An antibody Fv against the sulfur carrier protein ThiS

The target was ThiS from Sphingomonadales: MEKPYMAAGRQAQRRLMVYDGTASIRVNGSHRRVRQGMTVAELALELGLEPTRVAVERNLEIVPRSTLAEVVIQDGDDFEIVTFVGGG

The starting binder was an Fv with these heavy and light chains: VH: QVKLQQSGAEFVKAGASVKLSCKTSGYNFDILNLHWVKQSPGQGLEWIGEILLNSGDTNYNQKFKGKATLTVDKSSSTAYMHLNSLTSEDSAVYYCTSLRIESASWGQGTTVTVSS VL: DIELTQSPLSLPVSLGDQASISCTSSQSLVDDLGFTLFHWYLQKPGQSPKLLIYTVSKRQSGVPDRFSGSGSGTDFTLKISRVEAADLGIYFCSQRSDGSITFGGGTKLEIK

The site centred on a target loop, G48 to R53, and the preceding helix, which presented L45 and L47 among the acidic E42 and E46. The light chain lay against L45, P51 and T52, hydrogen-bonded to G48 and E50, and formed a salt bridge with E42. The heavy chain met the end of the helix, the charged R32, and a largely nonpolar patch of L49, T83 and V85.

Binder residues are marked heavy or light and numbered sequentially along each chain; unmarked residues belong to the target. All structures and binding outcomes here were computed, not measured. Each mutant was made from, and compared with, the best design so far, called the working design.

The first mutant carried heavy Y27M, replacing a CDR-H1 tyrosine that only grazed S30. There was reason to expect binding to be neither stronger nor weaker. The methionine made no lasting contact, which suggested that the ring had contributed little. The swap was not kept.

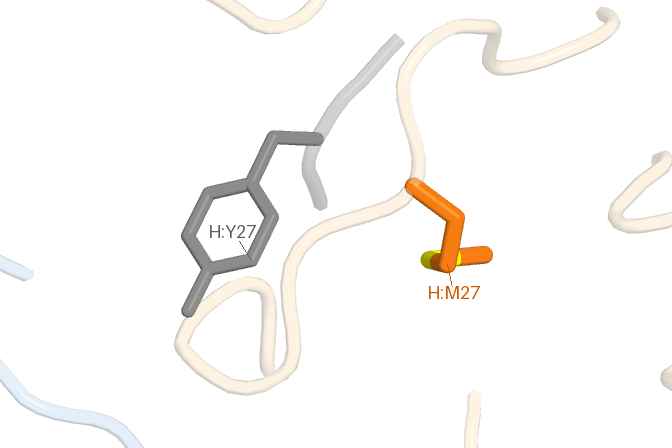
Heavy Y27M, with the old binder laid onto the new pose, the old side chain gray and the new orange; target residues, blue in close-ups, were too distant to draw. The close-ups each come from a single predicted structure, whose polar contacts are dashed; some don't hold up in repeat predictions, and the text doesn't count them.

The next mutant combined heavy R100F, heavy I101K and light R96N. Heavy R100 had rested on L47 near R32, heavy I101 on L45 and E46, and light R96 on L49 and E50, with a hydrogen bond to the G48 backbone. Against the working design, it lost heavily on predicted affinity. No reliable bound arrangement emerged. Placing a charge against L45 or shortening the side chain that reached G48 could each have been costly.

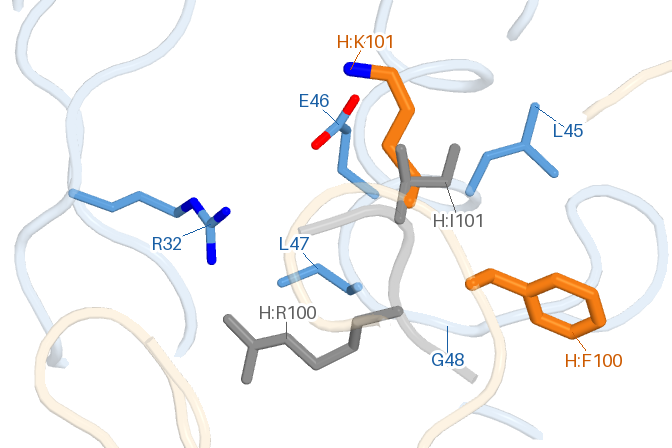
Heavy I101K and R100F, laid onto the earlier pose, beside target R32, L45, E46, L47 and G48.

Light G99I added a branched side chain to a CDR-L3 glycine whose backbone hydrogen-bonded to E50. After this swap, the computed affinity was far lower, and the binder could not be placed with confidence. The loop probably needed either the small size of glycine or the backbone angles it allows.

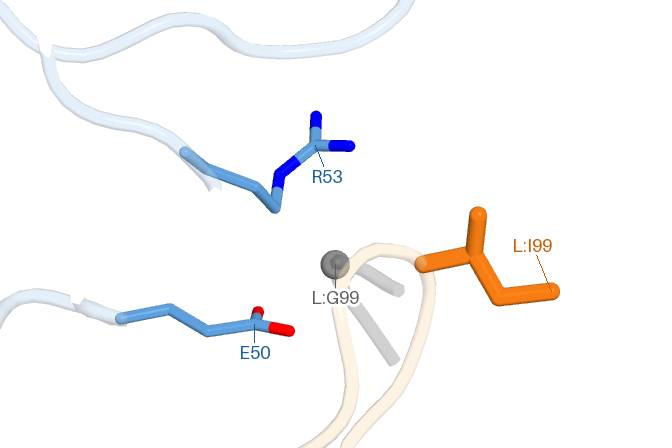
Light G99I, laid onto the earlier pose, near target E50 and R53.

Heavy S98H replaced a CDR-H3 serine that brushed L47 and G48. Binding was expected to be much weaker. The histidine found no steady partner, and the binder shifted. Heavy E50 gained a salt bridge to R53 and light L33 reached A69, but heavy-chain packing on L47 and L49 was lost, as was the salt bridge from heavy E102 to R32. The larger ring may have disturbed the seating of the loop.

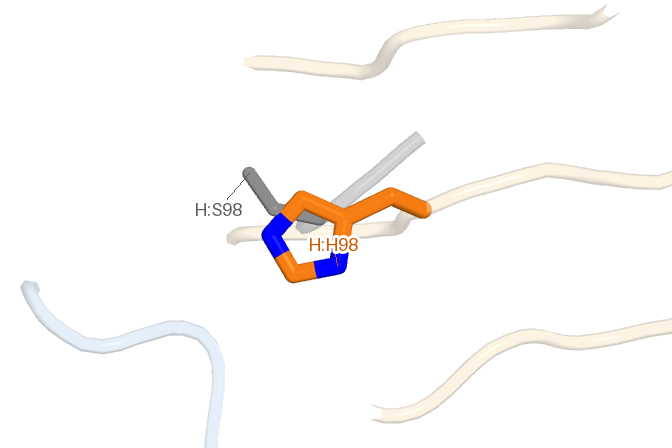
Heavy S98H, with no target residue near enough to draw.

Light L33E put an acid in place of a CDR-L1 leucine lying against P51 and T52. This mutant fell far behind the working design in predicted affinity and had no dependable pose. A carboxylate is costly to strip of water, and a proline ring probably offered nothing in return.

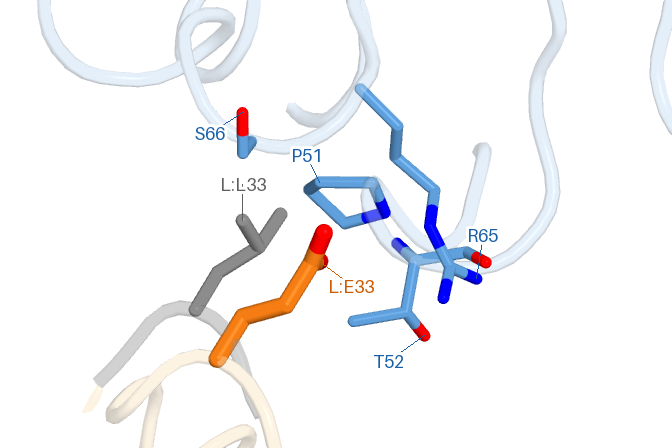
Light L33E, laid onto the earlier pose, with target P51, T52, R65 and S66.

Heavy Y27D, light L33I and light D98G came together. The tyrosine had grazed S30, the leucine had covered P51 and T52, and the aspartate had bonded to E50 through its backbone. After these swaps, the modelled affinity was higher, and the mutant became the working design. Heavy D27 made no steady contact, while both light positions kept theirs. Heavy R100 gained a hydrogen bond to the L47 backbone, light L37 reached P51 and light Y54 reached L45, although some packing on L49, V85 and A69 was lost. Removing an acid near E50 may have eased repulsion, but no single swap could be credited.

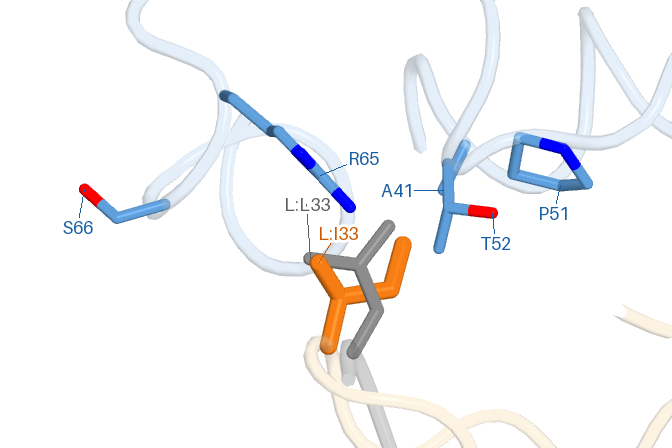
Light L33I among target A41, P51, T52, R65 and S66.

The next mutant joined light F35M, light S97E and light G99K. The phenylalanine had lain against A41, E42 and P51, the serine had skimmed E50, and the glycine had hydrogen-bonded to it. There was reason to expect weaker binding. The methionine touched A41, P51 and A69, the glutamate found no stable partner, and the lysine lay against R53 without the bond to E50. Heavy-chain contacts around L47 also rearranged. The lost bond and the meeting of two positive charges were plausible causes.

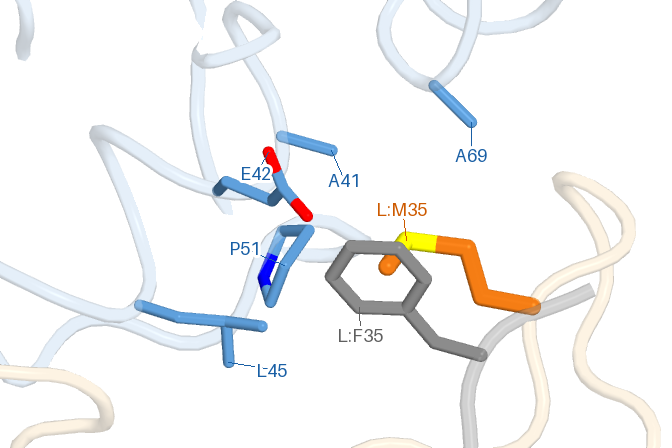
Light F35M with target A41, E42, L45, P51 and A69.

Heavy I31F and heavy L52M were combined with light G99S. The isoleucine had touched L49 and I81, the leucine T83 and V85, and the glycine backbone E50. Against the working design, the mutant lost by a wide margin on computed affinity. Its placement was uncertain. The aromatic ring might have crowded the nonpolar patch, though losing the glycine could have been enough.

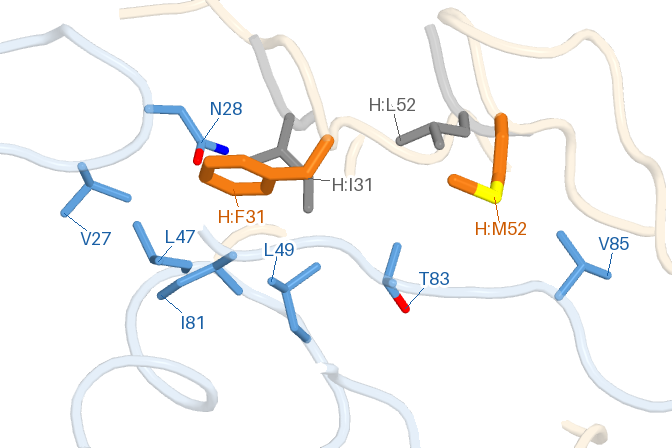
Heavy I31F and L52M near target L47, L49, I81, T83 and V85.

Light G99L changed only the glycine that bonded to E50. Afterward, the predicted affinity was much lower, with no convincing pose. Leucine lacks the branch next to the backbone that isoleucine has, so the difficulty seemed to extend beyond one side-chain shape.

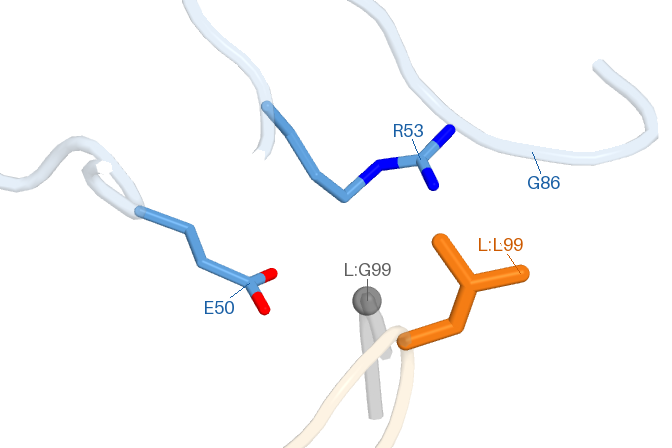
Light G99L beside target E50, R53 and G86.

Another mutant carried heavy E50Y, heavy I101V and light G99R. The glutamate had rested on V85, the isoleucine on L45 and E46 with a backbone hydrogen bond to the latter, and the glycine had bonded to target E50. Binding was expected to be far weaker. No trustworthy complex was obtained. An arginine replacing the glycine near R53 was a likely liability, but its effect could not be separated from the others.

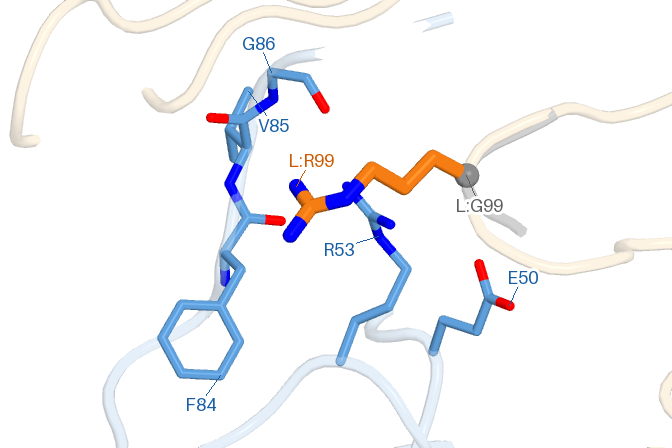
Light G99R, laid onto the earlier pose, with target E50, R53, F84, V85 and G86.

Heavy S98G, light D32S and light G98I replaced, respectively, a serine at the edge of G48, an aspartate paired with R65, and a glycine whose backbone bonded to E50. The mutant trailed the working design badly in modelled affinity and could not be positioned reliably. Losing the salt bridge, crowding CDR-L3 or loosening CDR-H3 might each have contributed.

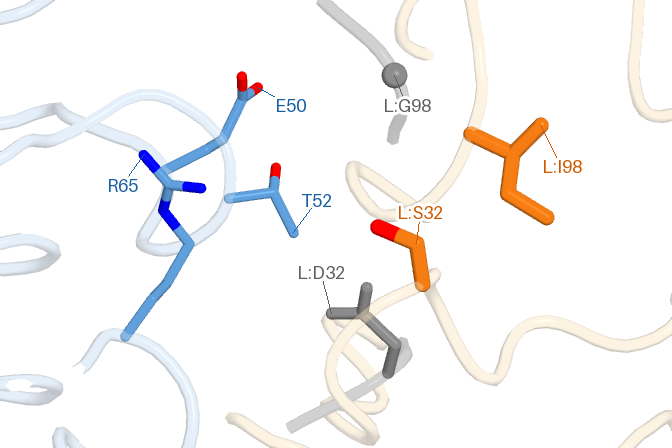
Light D32S and G98I with target E50, T52 and R65.

Heavy D57E, heavy I101V and light F35V followed. The aspartate had touched V85, the isoleucine L45 and E46, and the phenylalanine A41, E42 and P51. After the swaps, the computed affinity was far lower. Both heavy positions kept their packing partners, but the backbone bond to E46 disappeared. Light V35 only brushed A69, and light Y54 left L45. The smaller valines probably covered the target helix too thinly.

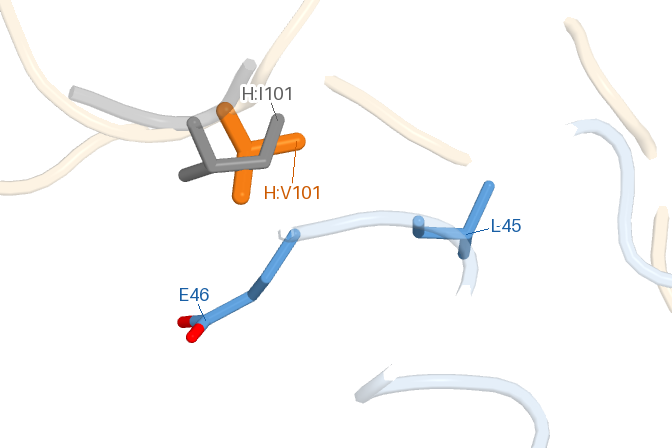
Heavy I101V against target L45 and E46.

Light D31E lengthened a CDR-L1 aspartate that sat against T52. There was reason to expect much weaker binding. The glutamate scarcely met T52. Across the interface, heavy R100 exchanged its hold on L47 for a bond to E46, heavy I101 lost its backbone bond, and heavy N33 gained contact with G48. Since the charge was unchanged, length seemed to be what mattered.

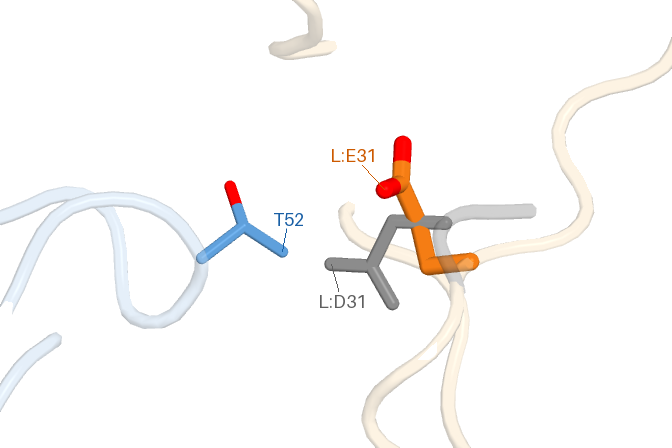
Light D31E beside target T52.

Light F35L exchanged the ring lying on A41, E42 and P51 for an aliphatic side chain. The mutant roughly tied with the working design on predicted affinity and was not kept. Leucine met P51 and A69, while heavy L32 gained packing on L47 and L49. A sizeable nonpolar group apparently sufficed here. Heavy R100 again left L47, so that loss alone was unlikely to explain the earlier setbacks.

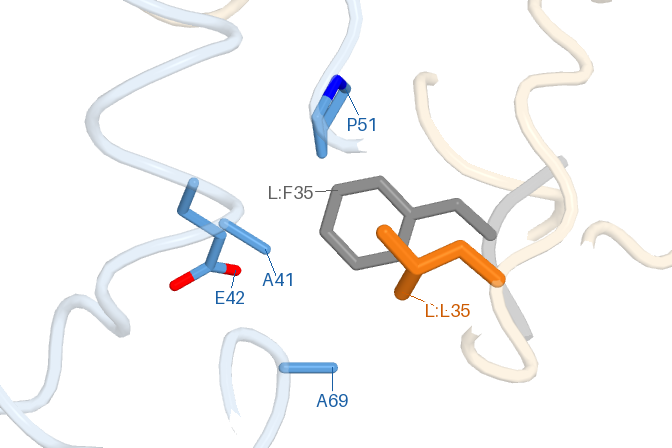
Light F35L with target A41, E42, P51 and A69.

Heavy N33L replaced a CDR-H1 asparagine in faint contact with L49 and V85. After this swap, the predicted affinity was higher, and the mutant became the working design. The leucine settled against L49, with no contacts gained or lost elsewhere. A hydrocarbon of similar size probably suited this nonpolar patch better than an amide in need of hydrogen-bond partners.

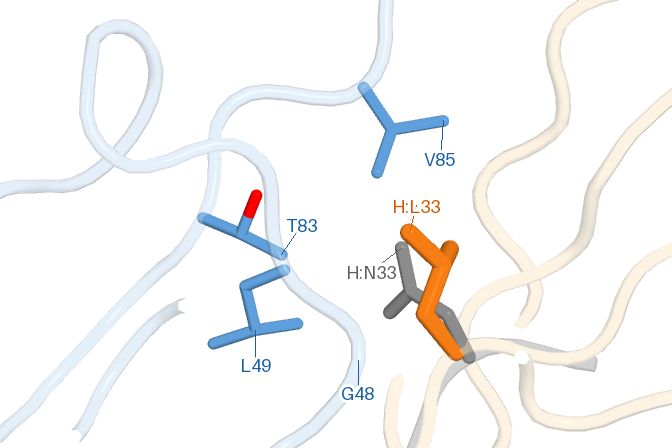
Heavy N33L among target G48, L49, T83 and V85.

Heavy E50R and heavy N59R were joined by light D32E. The glutamate had skimmed V85, the asparagine had lain along V85 and G86, and the aspartate had formed a salt bridge with R65. Binding was expected to be far weaker, and no well-defined pose was found. Two bulky positive side chains near R53 may have been unfavorable, and the longer acid may have fitted R65 less well.

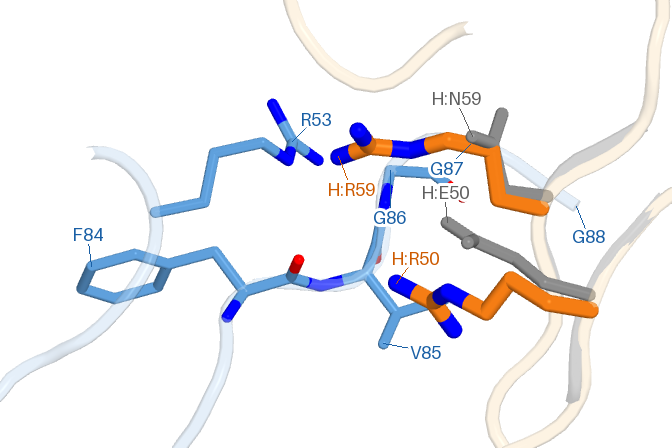
Heavy N59R and E50R, laid onto the earlier pose, near target R53 and F84 through G88.

Heavy T58I altered a CDR-H2 threonine on the fringe of V85 and G86. Against the working design, the mutant was about level in computed affinity and was not kept. The isoleucine touched the same residues just as lightly, so its added nonpolar surface probably went unused.

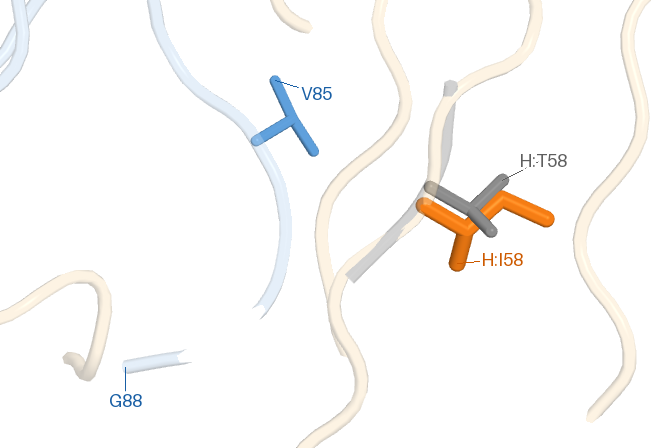
Heavy T58I near target V85 and G88.

The best design overall carried heavy Y27D, heavy N33L, light L33I and light D98G. Its interface was modelled with confidence, and it was predicted to bind far better than the starting Fv.

Its sequences were: VH: QVKLQQSGAEFVKAGASVKLSCKTSGDNFDILLLHWVKQSPGQGLEWIGEILLNSGDTNYNQKFKGKATLTVDKSSSTAYMHLNSLTSEDSAVYYCTSLRIESASWGQGTTVTVSS VL: DIELTQSPLSLPVSLGDQASISCTSSQSLVDDIGFTLFHWYLQKPGQSPKLLIYTVSKRQSGVPDRFSGSGSGTDFTLKISRVEAADLGIYFCSQRSGGSITFGGGTKLEIK

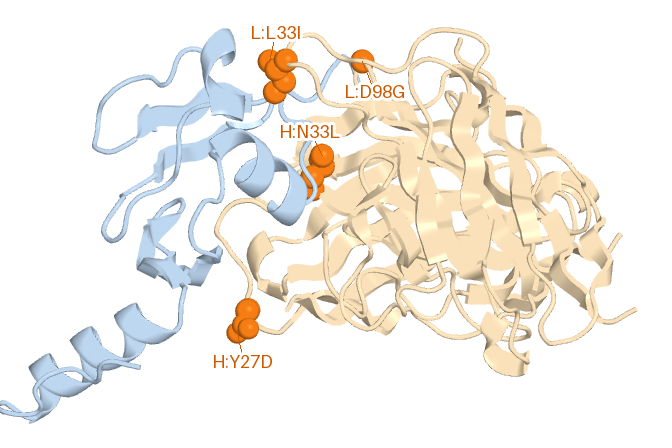
The whole final complex, with the target pale blue, the binder pale orange and side chains that differ from the start as orange spheres.

The predictions favored a binder that held the target's central loop with hydrogen bonds and flanked it with nonpolar side chains. Light R96 bonded to the G48 backbone, and glycines at light 98 and 99 offered their backbones to E50. On one flank, heavy I31, heavy L33 and heavy L52 covered the patch around L49, T83 and V85, with leucine at heavy 33 the only gain traced to a single swap. On the other, light I33 met P51 and T52, while heavy I101 and light L37 covered L45, and either phenylalanine or leucine served at light 35. Short acids at light 31 and 32 met T52 and R65, respectively, and light K58 paired with E42.

The predictions argued against replacing light G99, putting an acid at light 33, lengthening light D31, or adding histidine's bulk at heavy 98. With less certainty, because the swaps came in groups, they also disfavored positive charges near R53 and smaller side chains over the helix. Single swaps at the peripheral heavy 27 and heavy 58 made little difference. What this target appeared to reward was close nonpolar packing around its central loop, with glycine where the binder's backbone approached E50.